The target is a domain of unknown function (DUF) from Eubacteriales, based on an E. rectale gene description.

Target sequence: MGTENLKRHIYDTVKEWQMKIGSLDESIGLYYPAESLKSLLGLEQSATRRQLDGALEKFCREVYPQLGETAFSCQGERYCIEIPEKGCAYIAEEIPEPEFLKNFLSAISDGEHSLERVRRCFSDFADKYGESYREEDREAEGMGCVFCFENDDFEPYVYCVESDEFGLTYHRFTREDYEELSR

Starting nanobody, numbered sequentially along the chain: EVQLVESGGGVVQPGGSLRLSCAASGFTFRGYKMYWYRQAAGIERELIASINYLGITNYVDSVKGRFTISRDNSENTMYLQMNSLRAEDTGLYYCTAKADSILNPEEPFKTYWGQGTLVTVSS

Computed backbone of the complex, before any changes:
Amino acid sequence: MGTENLKRHIYDTVKEWQMKIGSLDESIGLYYPAESLKSLLGLEQSATRRQLDGALEKFCREVYPQLGETAFSCQGERYCIEIPEKGCAYIAEEIPEPEFLKNFLSAISDGEHSLERVRRCFSDFADKYGESYREEDREAEGMGCVFCFENDDFEPYVYCVESDEFGLTYHRFTREDYEELSR
Amino acid sequence: EVQLVESGGGVVQPGGSLRLSCAASGFTFRGYKMYWYRQAAGIERELIASINYLGITNYVDSVKGRFTISRDNSENTMYLQMNSLRAEDTGLYYCTAKADSILNPEEPFKTYWGQGTLVTVSS
């Protein structure tokens, strides 16, 4: 189990990047705090740096058939995991685009500085599948306006949407990551 | 650790030019939306330009046509070319980077700030 959660997280992240910018023929570096990697690899937060590095070396060996020669580096408490061109190409070809994320990315790309399109995207998708969503204003906490579906099995990510003078930006999190960051 | 270091500020006459640089380290530079802010004495900081990870640029009206933001992802550096400078362009110029959770999936919500570089346009 330790390898599968990190692998899934990487797949989701790289696929999201590819959906935003199109095909990618270059390697990609993904940055993680050490605490997040420990959680994704099934390690206790008390695990030493040596233990985390060992788990990452094992991870790199185990994903080699699909992702190619991945590598990691560490600077302070931040790790960078490098996904080579081969791995990015594998994800582009073999991992399908999530339906809601595709609709959501379309909703935020129109250049309009308004959350109304985001709200409609959530409500339309919820109505289509008989689901419900919630919206919470977390601007005071620096998280923008927060959206998620009530049913985690339907759509597990939490979407934090912020606006600035030049448009909307967003972050999405697993439920666990959002709850840890939002306390 | 994330660092943003501005350089290129100085004293220039009206109508002159300056090129500011922002050297970045400690994050996936090409995945970040980058910004220039400025702050004149007695005024709140103002956003003047941005460049996203695709190289798409935005400017406030007061600098359009005079300032050009650009990025060199291979050198982890953003630039601001400032032409036709005016006295009202005087101020402290900051580069900032707003996290892009796609390439930094567990470090959202963070805006990184440089120390600023001073631009003085003689009146």

All structures and all effects on binding described here are computed, not measured.

## Variant 1: Y53F, I102L, E106G

Binder Y53 and I102 lie against the target helix bearing W17 and K20, while binder E106 hydrogen-bonds to target H9 near the like-charged D177. What do Y53F, I102L and E106G do together?

Prediction: Computed binding stays about level. F53 loses a hydrogen bond to target K20, L102 touches target E16 and R172, and G106 makes little contact. Relief of charge repulsion may offset the lost bonds.

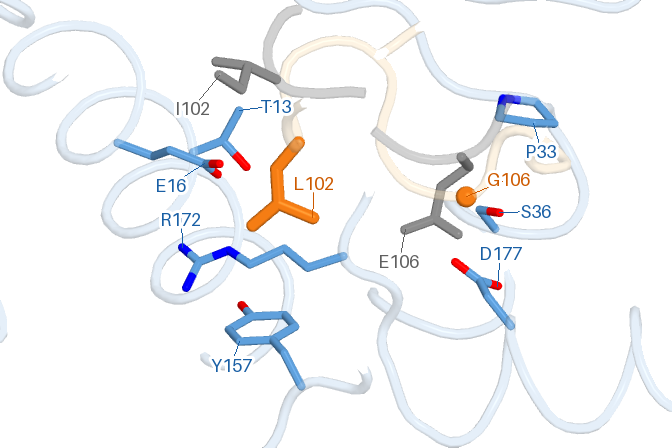
I102L and E106G near target E16, P33, R172 and D177, with old side chains gray, new ones orange and target residues blue. Dashes in these pictures mark polar contacts in a single prediction; the discussion ignores those that don't recur across predictions.

## Variant 2: L54Y

In CDR2, L54 rests on target I21. How does the larger side chain of L54Y fare?

Prediction: The edit is predicted to be neutral. Tyrosine keeps that contact and hydrogen-bonds to the backbone of target K20, perhaps merely replacing a bond to water.

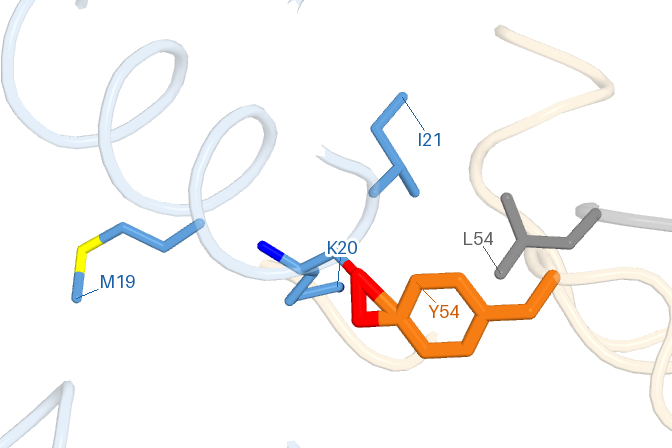
L54Y beside target M19, K20 and I21.

## Variant 3: K33R

K33 in CDR1 forms a salt bridge with target D164. Does K33R, which keeps the charge, make a difference?

Prediction: Computed binding hardly moves. Arginine trades the bridge for contact with target T169 and a hydrogen bond to the L168 backbone, apparently an even exchange.

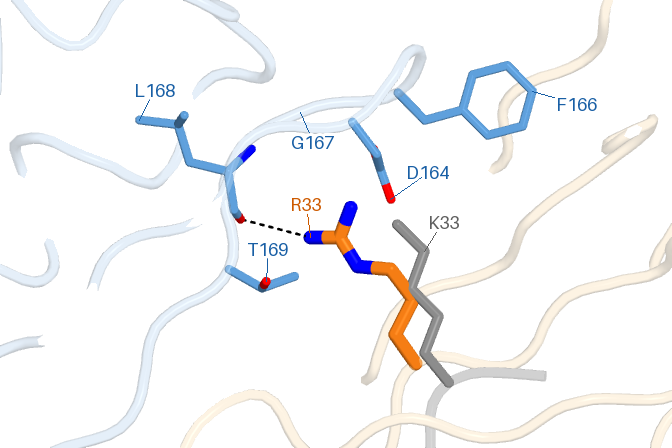
K33R among target D164, L168 and T169.

## Variant 4: G26Y, S101D, F109L

The backbone of binder G26 hydrogen-bonds to target R78. In CDR3, S101 touches target H171, and F109 nestles among target M143, C160, H171 and F173. What follows from G26Y, S101D and F109L?

Prediction: Computed binding goes down. No reliable pose emerges, so contacts cannot explain the loss, and no single edit can be blamed.

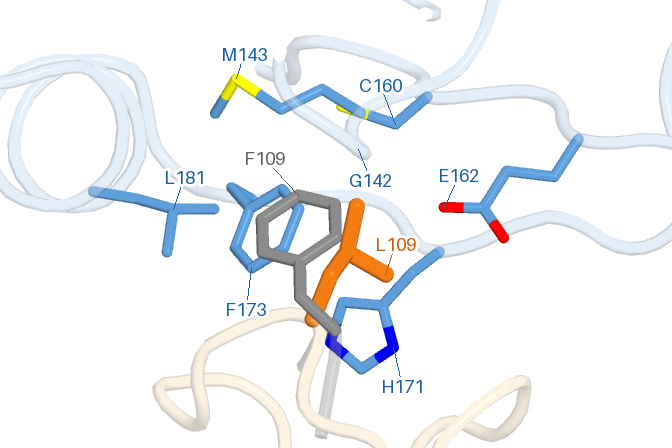
F109L with target M143, C160, H171 and F173.

## Variant 5: T28N

T28 in CDR1 touches target Y31 and hydrogen-bonds to the backbone of target G29. What does T28N do?

Prediction: It is predicted to improve binding and is carried forward. Asparagine keeps the hydrogen bond and meets target W17, as does binder R30, while binder E106 gains a salt bridge to target R78. The benefit may thus be partly indirect.

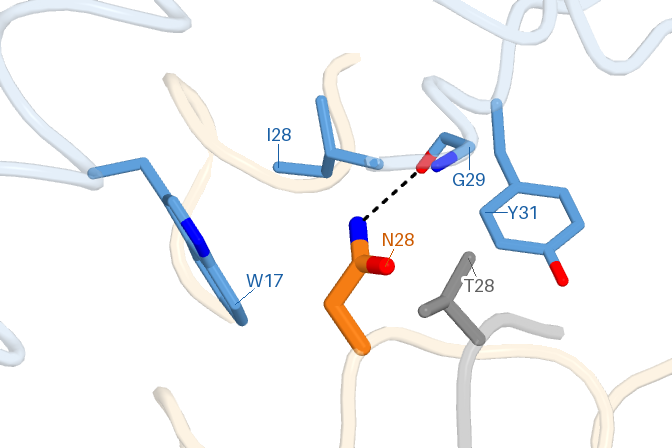
T28N beside target W17, G29 and Y31.

## Variant 6: G31V

G31, also in CDR1, hydrogen-bonds through its backbone to target K20. What happens when G31V adds a side chain?

Prediction: Computed binding goes up, and G31V joins T28N in the best design so far. Valine lies against target W17, probably helping by covering its nonpolar ring. Binder L103 and N104 also gain hydrogen bonds to target H9 and Y31.

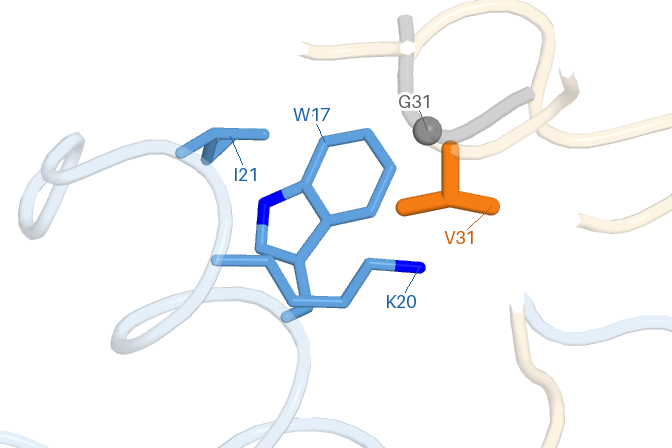
G31V near target W17, K20 and I21.

## Variant 7: F109K

Binder F109 occupies the patch formed by target M143, C160, H171 and F173. How does F109K affect binding?

Prediction: The edit is predicted to be deleterious. Lysine reaches target M143, L181 and the G142 backbone but leaves the rest of the patch. A flexible, charged chain likely suits this largely nonpolar surface less than a ring does.

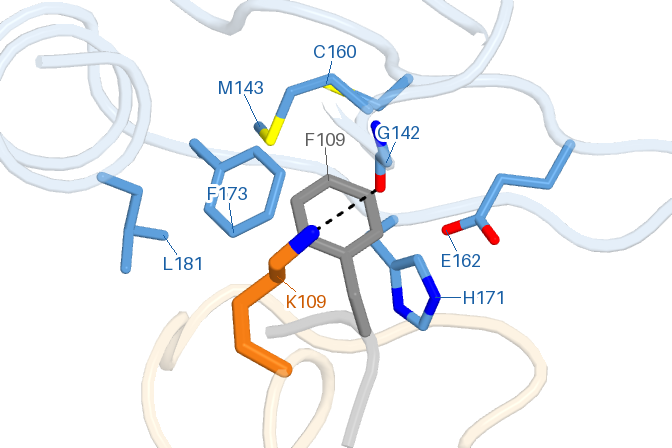
F109K among target G142, M143, F173 and L181.

## Variant 8: R30V, N58Y, E107W

Binder R30 and E107 form salt bridges with target E26 and R78, and binder N58 touches target F166. What comes of R30V, N58Y and E107W?

Prediction: Together they are predicted to impair binding. V30 touches target I21, Y58 hydrogen-bonds to target H113, and W107 meets target L181. Losing both salt bridges may outweigh these contacts.

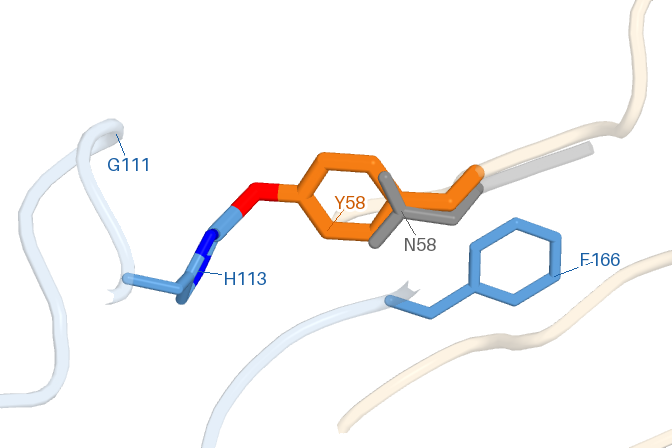
N58Y with target G111, H113 and F166.

## Variant 9: F27W, P105W, P108H

Binder F27 grazes target Y31 and R78. In CDR3, P105 rests on target S36 and D177, and P108 on target F173 and L181. How do F27W, P105W and P108H fare?

Prediction: Computed binding goes down sharply. Both tryptophans find contacts, but the binder shifts, losing hydrogen bonds to target R78, D164 and F166. Added bulk or the loss of loop-stiffening prolines could be responsible.

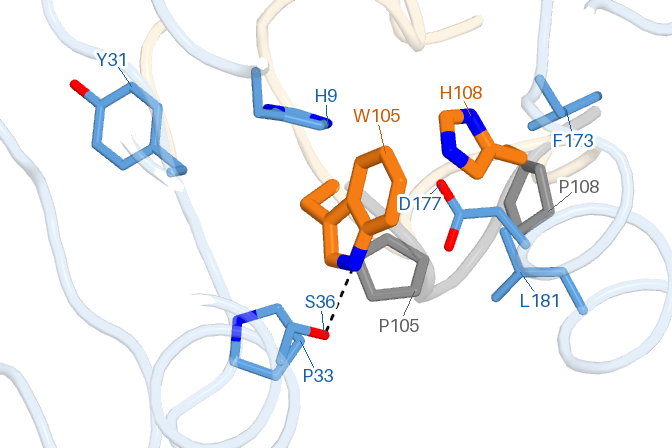
P105W and P108H near target S36, F173 and L181, with the old binder laid onto the new pose.

## Variant 10: I102N

In the best design so far, I102 only brushes target Y170, H171 and R172. What does the polar edit I102N do?

Prediction: Computed binding is essentially unchanged, and the edit is not kept. N102 touches target R172, and its backbone bonds to target E16. The isoleucine probably had little to lose.

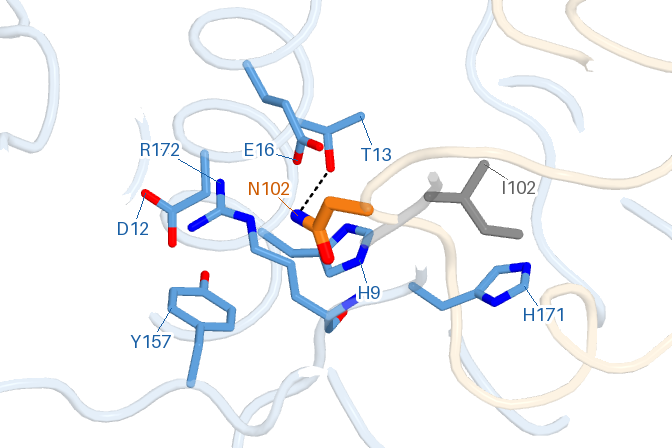
I102N near target E16, H171 and R172.

## Variant 11: N28L, R30W, L103Y

Binder N28 bonds to the target G29 backbone, R30 pairs with target E26, and L103 lies against target T13, Y157, R172 and F173. What is the effect of N28L, R30W and L103Y?

Prediction: The set is predicted to be strongly deleterious. The pose moves, both polar links vanish, and Y103 only skims target Y31 and R78. Nonpolar bulk seems a poor substitute here, though the edits' effects cannot be separated.

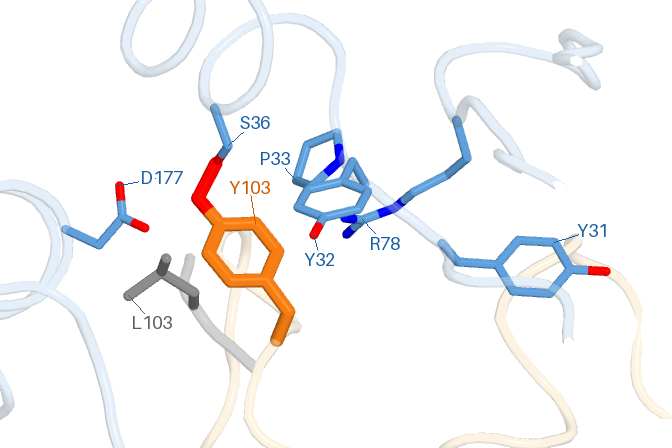
L103Y near target Y31 and R78, with the old binder laid onto the new pose.

## Variant 12: D100I

D100 in CDR3 sits against target T169. How does the hydrophobic edit D100I turn out?

Prediction: Computed binding goes far down. Isoleucine meets target K20, but binder S101 and K33 lose hydrogen bonds to the target backbone at Y170 and F166. Aspartate may hold the loop in a shape that permits them.

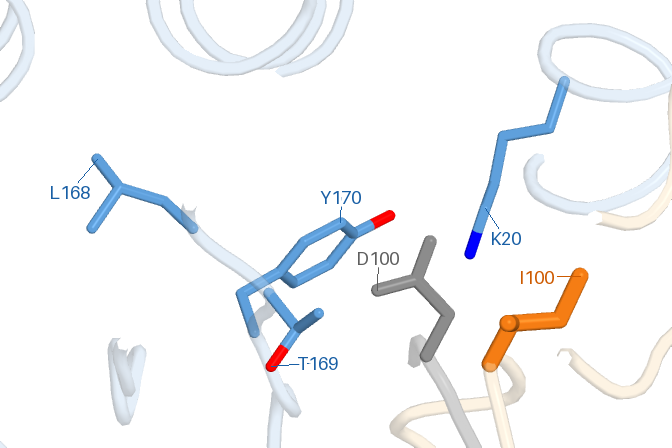
D100I with target K20, T169 and Y170.

## Variant 13: D100L

Leucine branches farther from the backbone than isoleucine. What happens when D100L replaces the same aspartate beside target T169?

Prediction: This too is predicted to impair binding greatly. Leucine scarcely reaches the target and the same hydrogen bonds disappear, suggesting that losing aspartate matters more than the replacement's shape.

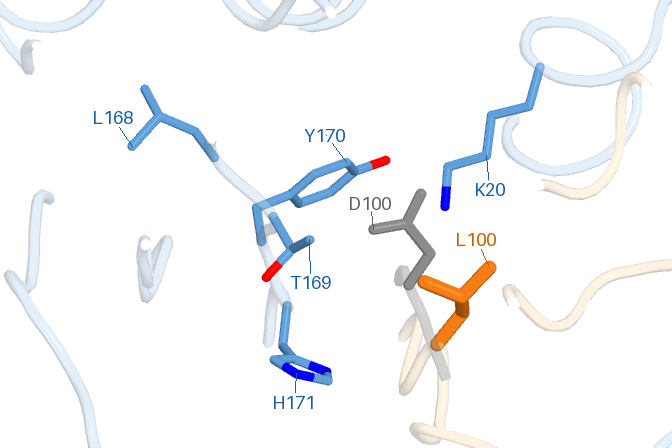
D100L with target K20, T169, Y170 and H171.

## Variant 14: F27L, R30N, V31A

In CDR1, F27 lightly touches target Y31 and R78, R30 pairs with target E26, and both R30 and V31 cover target W17. What do the smaller side chains of F27L, R30N and V31A bring?

Prediction: Computed binding goes down steeply. L27 has no lasting contact, N30 and A31 hardly reach target W17, and the binder repositions. CDR1 has plausibly lost its anchoring.

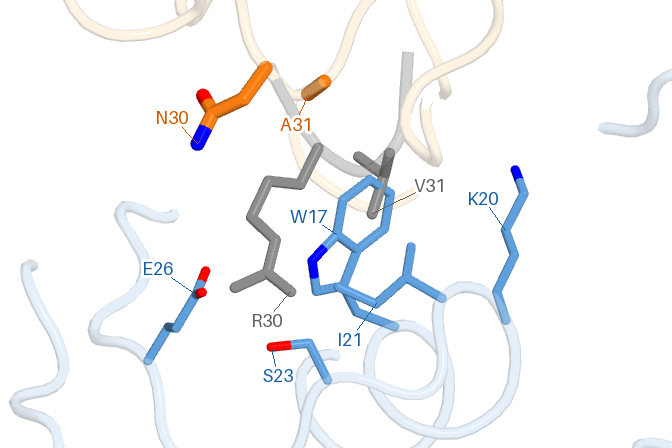
R30N and V31A near target W17, I21 and E26.

## Variant 15: N28T, Y53F, I102N

Binder N28 contacts target W17, G29 and Y31, Y53 leans on target K20, and I102 sits loosely by target H171. What results from the reversion N28T with Y53F and I102N?

Prediction: The combination is predicted to be beneficial and is carried forward. T28 touches target W17 and I28 while keeping its bond to G29, F53 and L54 gain contact with target I21, and the N102 backbone bonds to target H9. Snugger nonpolar packing may help. Context seems to matter, since I102N alone was neutral and asparagine was earlier favored at position 28.

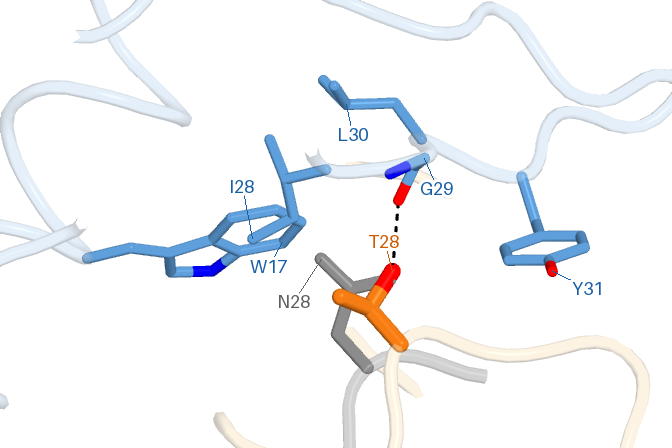
N28T beside target W17, I28, G29 and Y31.

## Variant 16: S50V

S50 in CDR2 touches target F166. Does S50V alter binding?

Prediction: It is predicted to be neutral and is not kept. Valine contacts target E165 and F166, and nearby binder residues add contacts there. However, binder Y35 loses its hydrogen bond to target D164 and binder L47 leaves F166, possibly cancelling the gain.

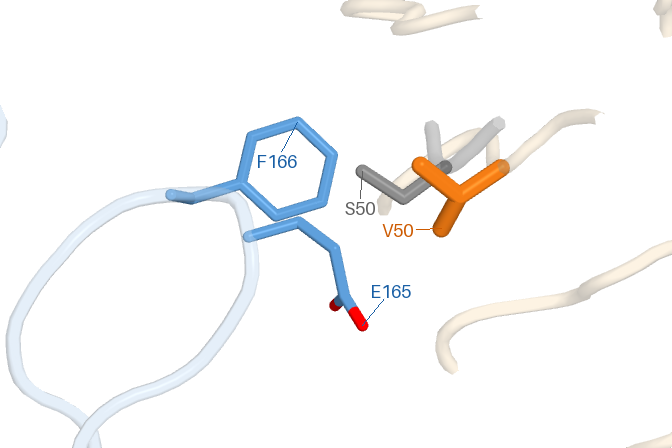
S50V beside target E165 and F166.

## What the target wants

The best design overall carries G31V, Y53F and I102N. Its computed binding is far better than that of the start, and its modelled interface is moderately confident.

Final sequence: EVQLVESGGGVVQPGGSLRLSCAASGFTFRVYKMYWYRQAAGIERELIASINFLGITNYVDSVKGRFTISRDNSENTMYLQMNSLRAEDTGLYYCTAKADSNLNPEEPFKTYWGQGTLVTVSS

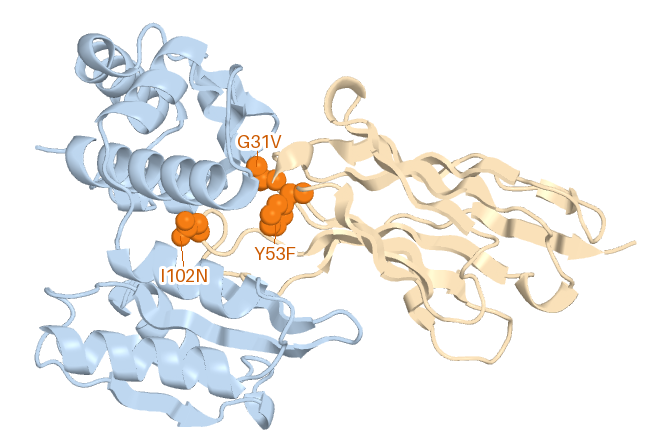
The final complex, with the target pale blue, the binder pale orange and side chains that differ from the start as orange spheres.

The predictions favor nonpolar cover for target W17 and I21, supplied by valine at binder position 31, with F53 and L54 alongside. They also favor a small polar residue at 28 that bonds to the target G29 backbone, and probably arginine at 30 facing target E26. In CDR3, they favor aspartate at 100 and phenylalanine at 109, the latter against target M143, C160, H171 and F173.

Binder positions 33, 50, 54 and 102 tolerate the single edits tried, though new contacts there bring no clear predicted gain. The predictions argue against aliphatic residues at 100 and lysine at 109. Less certainly, because those edits came in groups, they disfavor shrinking the CDR1 side chains or trading salt bridges and CDR3 prolines for bulky rings.